# Editing an antibody against an Hpt domain protein

The target is an Hpt domain-containing protein from Caproicibacterium, possibly just one domain of it.

Target sequence: MSKLTDLLNVYGADTIPTMERFLQDEEMYLDCLLSFSKDEGFQKLEAALQEKNFSAAFDDAHMLKGVAANLGLTPLYKTICVLVEALRTHDYANCDQQLHDIKIEKVRMEKIILQ

The binder is an antibody Fv, numbered sequentially along each chain.

Starting design: VH: EVQLVQSGPELKKPGASVKVSCKASGYTFTSSIINWVRQAPGQGLEWMGWINTYTGRPTYADDFKGRFVFSLDTSVSTAYLQISSLKAEDTAVYYCERFDRNFNWGQGTLVTVSS VL: DIQVTQSPSSLSASVGDRVTITCITSTDIFPLLNWYQQKPGKVPKLLISGSTYLQPGVPSRFSGSGSGTDFTLTISSLQPEDVATYYCLQVTALPSTFGQGTKVEIK

Predicted starting complex, target first:
């Protein structure tokens, strides 16, 4: 229907339920998405993992997960879920790869949707 | 496996045109972006721009706005770079590259422009 | 556009030396900066993506670090097979931008 929903579908977003949640207000959705893309939580998460502060990393990742879910950003959401679950179970062996996947899906979302 | 296979080398005269192809396989072609990169002999890598493979919308770096045209044929999962009014300075290897977790590159296409 | 300044443009070191290559961006970036190795006549090979993530199959003597504007590639113990030209690429913003390259040679 709209250019935004086409771009969301290309990214792999959960477009229909998300736009229902946002009352089809595409301007509000884009404002929220732009704010999320600039969210300091991504930088905080990376810093926490580098410092091996896994409690802070869990809090940061868990918050980002919630926002990604609300924005329907399924590919990014799934990468954050992997890290959140690993942190919850104290499995820190793959945090570098898990953070890398998060960073890639964040930037891929920005390039596809926000250009 | 993601693969980007480019067309073979080209020898052209100044003023001619060339069309380089980049055939993708191993993923959904319209779900990503394709970057184009140039490397003149003995020189560094130079980003030319990218194309959104779903919308077909190209974005060009400032130095490549003009004679350089990115296009697609989604029916054969192929991106194209067309260079018109060829100049000797267009002699280079041209690469396509997919933005993904592995940053897959084509093998390169040498375009030689000489009298 | 984000400018990327890579240094040095070339270096010569002995086998076993620690080698450091630096890329500085004109503004702070979300740290998605890649490092590539290119040998003559070959396609660039990705060594490190996202500033710090070592690609599978790349020797552990390679490492990446940095944030904000300052990013580094380190080779902890230079080997003969590391003779190549190294490039950084910032992939955070459009247009993406390459560093100028660093040619690494053995003394």
């Amino acid at each position: 229907m709209s250019k935004l929903t086409d771009l969301l579908n290309v990214y792999g977003a959960d477009t229909i339920p998300t736009m229902e949640r946002f009352l089809q207000d595409e301007e509000m959705y884009l404002d929220c998405l732009l704010s999320f893309s600039k969210d300091e939580g991504f930088q905080k998460l990376e810093a926490a993992l580098q410092e091996k502060n896994f409690s802070a990393a869990f809090d940061d990742a868990h918050m980002l997960k919630g926002v990604a879910a609300n924005l329907g950003l399924t590919p990014l959401y799934k990468t954050i879920c992997v890290l959140v679950e690993a942190l919850r179970t104290h499995d820190y062996a793959n945090c570098d790869q898990q953070l890398h996947d998060i960073k890639i899906e964040k930037v891929r979302m920005e390039k596809i949707i926000l250009q | 496996e993601v693969q980007l296979v480019q067309s073979g080398p080209e020898l052209k005269k100044p003023g001619a045109s060339v069309k380089v192809s980049c055939k993708a396989s191993g993923y959904t072609f319209t779900s990503s972006i394709i970057n184009w990169v140039r490397q003149a002999p003995g020189q560094g890598l130079e980003w030319m721009g990218w194309i959104n493979t779903y919308t077909g919308r190209p974005t060009y770096a400032d130095d490549f706005k003009g004679r350089f045209v990115f296009s697609l044929d989604t029916s054969v999962s192929t991106a194209y770079l067309q260079i018109s009014s060829l100049k000797a300075e267009d002699t280079a290897v041209y690469y396509c590259e997919r933005f993904d977790r592995n940053f897959n590159w084509g093998q390169g296409t040498l375009v030689t422009v000489s009298s | 556009d984000i400018q990327v300044t890579q240094s040095p443009s070339s270096l010569s070191a002995s086998v076993g030396d620690r080698v450091t290559i630096t890329c500085i961006t004109s503004t702070d970036i979300f740290p998605l900066l890649n490092w590539y190795q290119q040998k003559p006549g070959k396609v660039p090979k990705l060594l490190i993506s996202g500033s710090t993530y070592l690609q599978p199959g790349v020797p552990s003597r390679f490492s990446g670090s940095g944030s904000g504007t300052d990013f580094t590639l380190t080779i902890s113990s230079l080997q003969p097979e590391d003779v190549a030209t190294y490039y950084c690429l910032q992939v955070t913003a459009l247009p993406s931008t390459f560093g100028q390259g660093t040619k690494v040679e053995i003394k």

The site is mostly helical, centred on the target's stretch from D96 to I112, where hydrophobic I104 and V107 lie among charged residues. All structures and outcomes here are a model's predictions, unverified by experiment. Each mutant is compared with the working design, the best so far.

## The heavy-chain loops and CDR-L3

Q: Is the heavy-chain R101Y / light-chain L94R mutant going to bind worse?

A: Yes, far worse in the prediction, with no reliable pose. Heavy-chain R101 starts out salt-bridged to target D101 and against I104, and tyrosine lacks its charge. Light-chain L94 rests on target K111, which may repel an arginine.

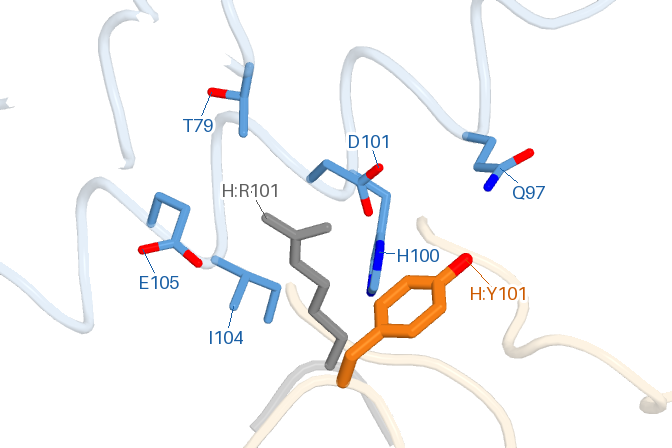
Heavy-chain R101Y overlaid on the earlier pose near target D101 and I104, with the old side chain gray, the new one orange and the target blue. In every panel, a dashed line is a polar contact in that particular model; only those that persist from model to model count as bonds in the text.

Q: Would heavy-chain S31F / light-chain L94K make the binder better?

A: Probably not; it looks far worse. Heavy-chain S31 only grazes target R108 and I112, and a ring may not fit there. Lysine again brings positive charge toward target K111. With no dependable pose, both explanations are guesses.

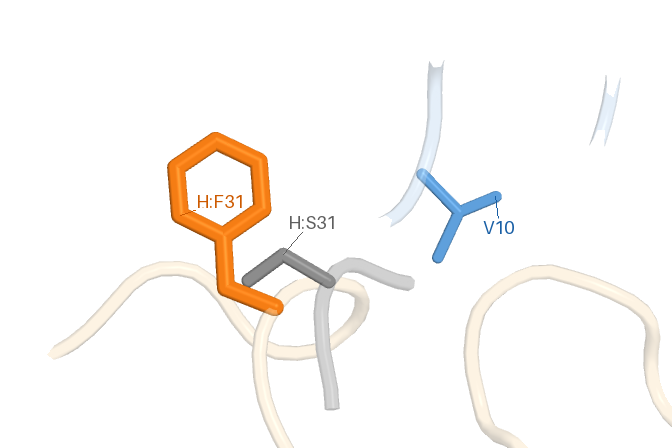
Heavy-chain S31F overlaid on the earlier pose, with target V10.

Q: Is heavy-chain R101F / light-chain V91N a gain-of-affinity change?

A: No, predicted affinity falls sharply, and placement becomes uncertain. Phenylalanine cannot form the salt bridge to target D101. Light-chain V91 hydrogen-bonds to target K111 through its backbone, which asparagine retains, though a polar side chain might disturb the loop.

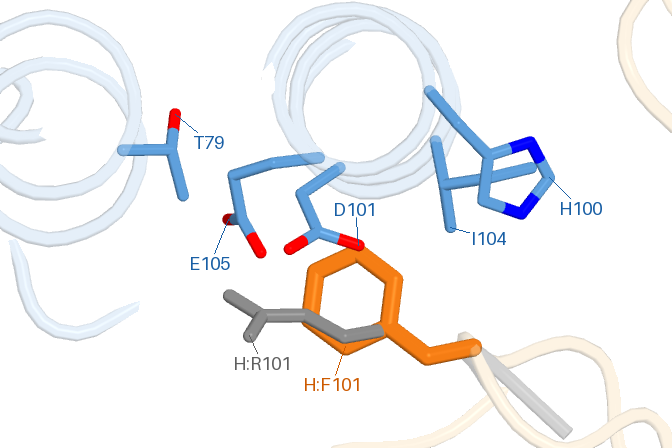
Heavy-chain R101F near target D101 and I104.

Q: Will heavy-chain F99A / light-chain L94I bind worse?

A: Yes, the model makes it far worse and cannot dock it reliably. Heavy-chain F99 covers target V107, R108 and K111, so alanine probably leaves a hollow. Isoleucine also reshapes the light-chain contact with target K111.

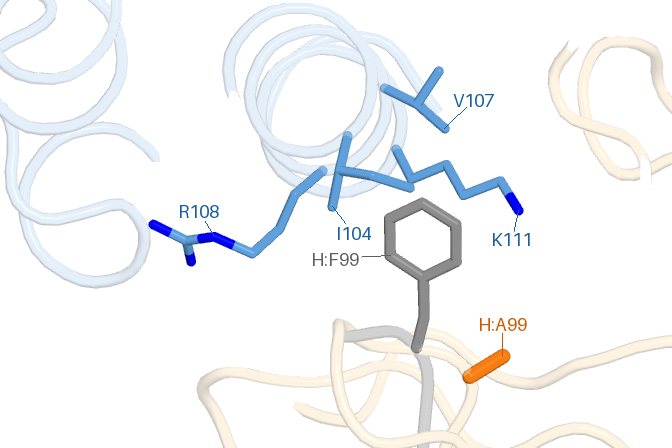
Heavy-chain F99A facing target V107, R108 and K111.

Q: Would heavy-chain N52K / light-chain T92D improve the binder?

A: Probably not; it looks much worse, without a settled pose. Heavy-chain N52 brushes target I112, and light-chain T92 brushes target V107 and K111. Charges beside hydrophobic residues may be costly, since they must shed water.

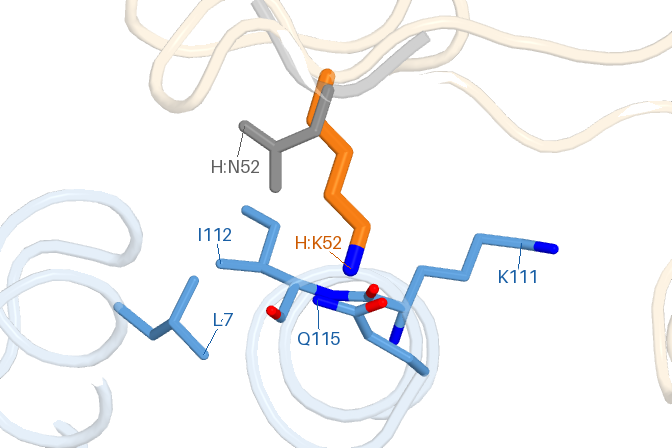
Heavy-chain N52K overlaid on the earlier pose near target K111 and I112.

## The helix face and its flanks

Q: Does heavy-chain I33L/R101K with light-chain S49F/T92V gain affinity?

A: No, predicted affinity drops steeply, and no trustworthy pose remains. Heavy-chain I33 lies against target K111, and lysine keeps the charge of heavy-chain R101 with shorter reach. Light-chain S49 loses the hydroxyl that bonds to target H100, and T92 loses its hydroxyl too. No single edit can be blamed.

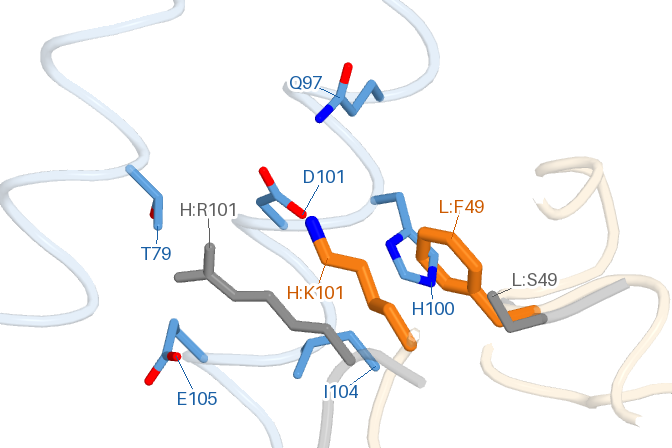
Heavy-chain R101K and light-chain S49F overlaid on the earlier pose near target H100 and D101.

Q: Is heavy-chain N52D/Y54F with light-chain G50H/L94Y going to bind worse?

A: Yes, it is predicted to be far worse, with an uncertain pose. Light-chain G50 hydrogen-bonds to target K103 through its backbone, and histidine may crowd that close approach. The other edits alter residues touching target I112, V10 and K111, so the cause is unresolved.

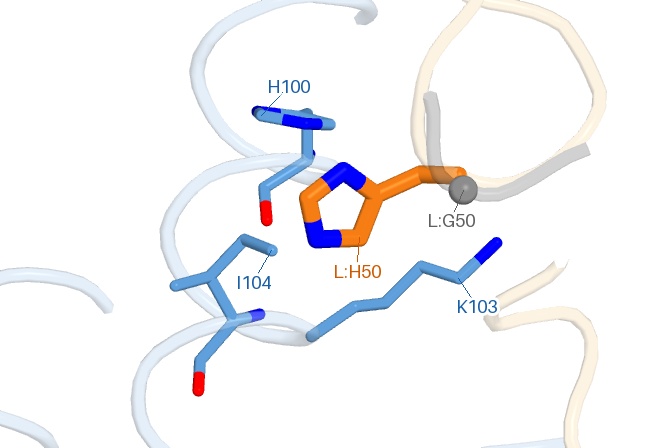
Light-chain G50H overlaid on the earlier pose near target H100, K103 and I104.

Q: Would light-chain L32I/S49Y make a better binder?

A: Probably not; it looks far worse and finds no convincing pose. Light-chain L32 sits on target I104 and V107, where a differently branched side chain may fit poorly. Tyrosine is also much bulkier than the serine that bonds to target H100.

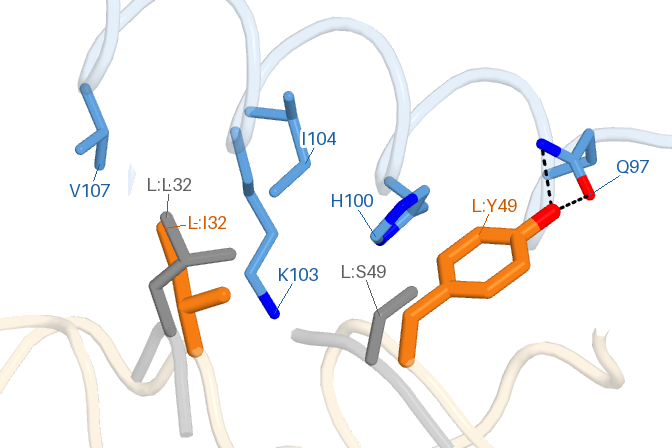
Light-chain L32I/S49Y near target H100, I104 and V107.

Q: Is heavy-chain Y54D/F99L a gain in affinity?

A: No, computed affinity is much lower and the pose unreliable. Aspartate is a poor partner for target V10, which heavy-chain Y54 covers. Leucine, like alanine earlier, may not replace the broad ring of heavy-chain F99, though neither edit is tested alone.

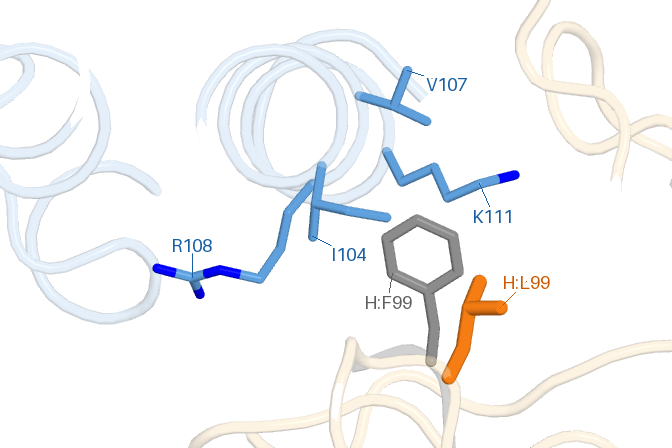
Heavy-chain F99L overlaid on the earlier pose, facing target V107, R108 and K111.

Q: Will light-chain F30L/Y53F bind worse?

A: Yes, far worse by prediction, with no clear placement. Light-chain F30 spans target F42, K103, K106 and V107, a patch leucine may underfill. Light-chain Y53 lies along target D96, Q97 and H100, polar neighbours that may favor its hydroxyl.

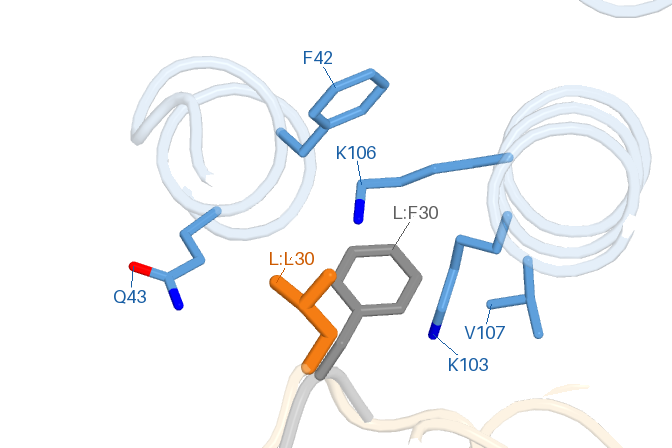
Light-chain F30L overlaid on the earlier pose near target F42, K103, K106 and V107.

## CDR-L3 and the surrounding loops

Q: Would heavy-chain S32A with light-chain V91L/L94F/S96D make the binder better?

A: Probably, yes, and it becomes the working design. Light-chain S96 only grazes target K111, whereas aspartate forms a salt bridge, a plausible but unisolated source of the gain. Light-chain L91 keeps the backbone bond to that lysine, while F94 leaves it and brushes target Q115. Heavy-chain position 32 makes no steady contact either way.

Elsewhere, light-chain F30 shifts from target K106 and V107 toward Q43 and E46, and light-chain P31 trades its hydrogen bond to target K103 for packing.

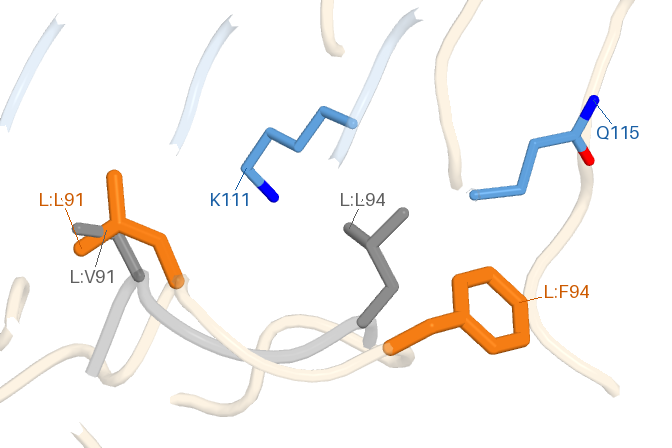
Light-chain V91L/L94F near target K111 and Q115.

Q: Is light-chain Q55H/L91I a gain-of-affinity change?

A: Yes, predicted affinity improves, and both edits carry forward. Their own contacts stay the same: position 55 grazes target H100, and position 91 keeps its backbone bond to target K111. However, light-chain F30 returns to target K106 and V107, and light-chain P31 regains its bond to target K103. The benefit may come from better seating of CDR-L1.

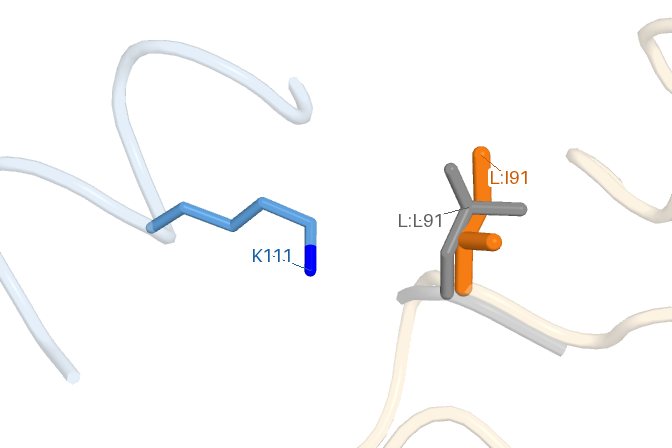
Light-chain L91I beside target K111.

Q: Is heavy-chain T53S / light-chain T92S going to bind worse?

A: No, it is predicted to bind better and becomes the working design. Each edit removes a methyl group and keeps a hydroxyl. Heavy-chain position 53 has no steady contact before or after. Light-chain position 92 gives up the packing it has by now on target V107, and light-chain L32 comes off target K103. These contacts do not explain the gain.

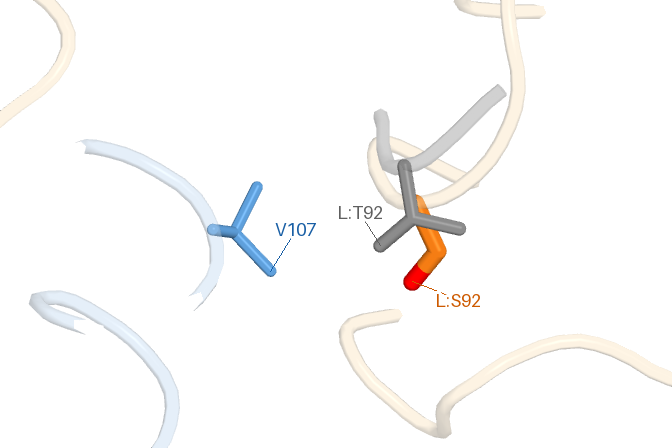
Light-chain T92S near target V107.

Q: Would heavy-chain R101S / light-chain I29D improve the binder?

A: Probably not; it looks about unchanged, so the working design stays. Heavy-chain R101 now only skims target H100, D101 and I104, as does serine, suggesting that the original salt bridge is dispensable at this stage. Light-chain D29 newly grazes target K38. Light-chain F30 loses target F42, K103 and K106, perhaps offset by its new contact with Q43 and added packing from light-chain L32 and S92.

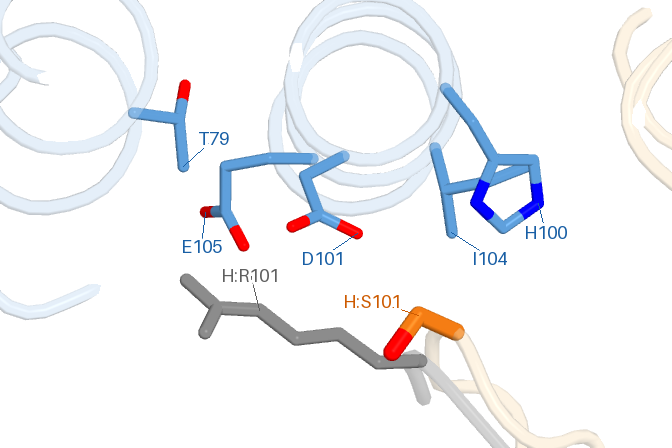
Heavy-chain R101S near target H100, D101 and I104.

## CDR-L1, CDR-L2 and CDR-H2

Q: Does light-chain L32P/Y53F gain affinity?

A: No, it greatly reduces predicted affinity. Proline keeps leucine's contact with target V107 but loses I104, and may distort CDR-L1: light-chain F30 slips off target K106 and V107, and P31 loses its bond to target K103. Light-chain F53 still lies on target D96, Q97 and H100. That points toward the proline, although Y53F also appears in an earlier, much weaker prediction.

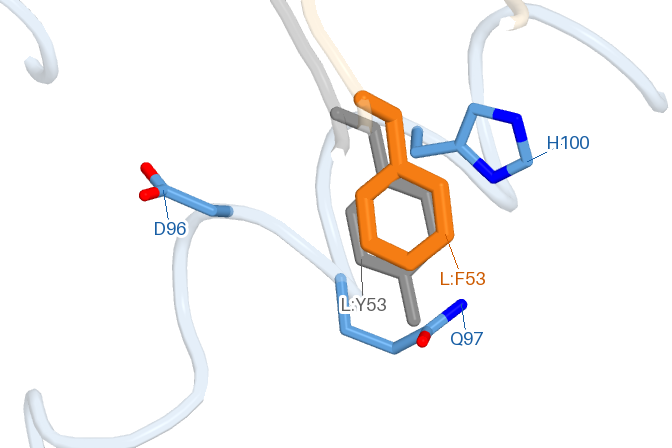
Light-chain Y53F against target D96, Q97 and H100.

Q: Will heavy-chain T55Y / light-chain P31Q bind worse?

A: Yes, it is expected to be far worse, with no dependable pose. Heavy-chain T55 just reaches target V10, and tyrosine adds considerable bulk. Light-chain P31 bonds to target K103 through its backbone, and glutamine may loosen the loop that positions it.

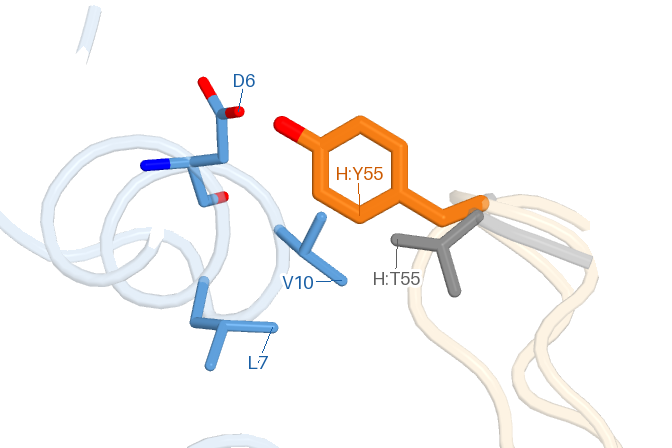
Heavy-chain T55Y overlaid on the earlier pose near target D6, L7 and V10.

## The whole interface

The best design carries heavy-chain S32A/T53S and light-chain Q55H/V91I/T92S/L94F/S96D. It is predicted to bind far better than the start, with a confidently modelled interface.

Final design: VH: EVQLVQSGPELKKPGASVKVSCKASGYTFTSAIINWVRQAPGQGLEWMGWINSYTGRPTYADDFKGRFVFSLDTSVSTAYLQISSLKAEDTAVYYCERFDRNFNWGQGTLVTVSS VL: DIQVTQSPSSLSASVGDRVTITCITSTDIFPLLNWYQQKPGKVPKLLISGSTYLHPGVPSRFSGSGSGTDFTLTISSLQPEDVATYYCLQISAFPDTFGQGTKVEIK

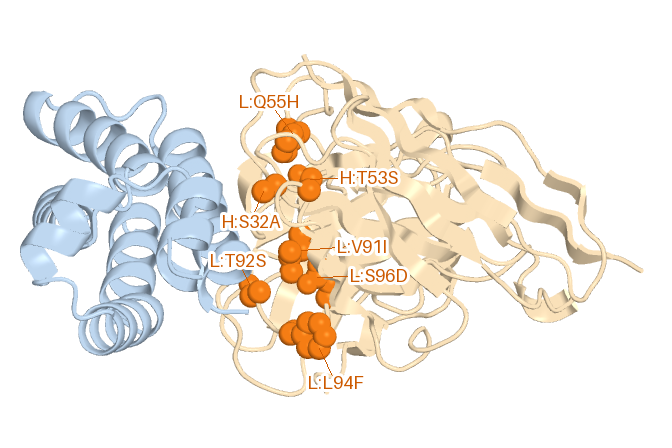
The final complex, with the target pale blue, the binder pale orange and the changed side chains as orange spheres.

The predictions favor hydrophobic cover over target I104 and V107, supplied by heavy-chain F99 and F103 and light-chain F30 and L32. Around target K111, they favor an acidic partner at light-chain 96, with heavy-chain I33 and W50 packed alongside. Tyrosines at heavy-chain 54 and light-chain 53 cover target V10 and the D96–H100 patch. Light-chain P31 and G50 offer backbone bonds to target K103, and the small S49 bonds to target H100.

The predictions argue against positive charge near target K111, shrinking heavy-chain F99 or light-chain F30, enlarging light-chain S49 or G50, and adding or removing proline in CDR-L1. Every mutant combines edits, so these preferences remain inferences.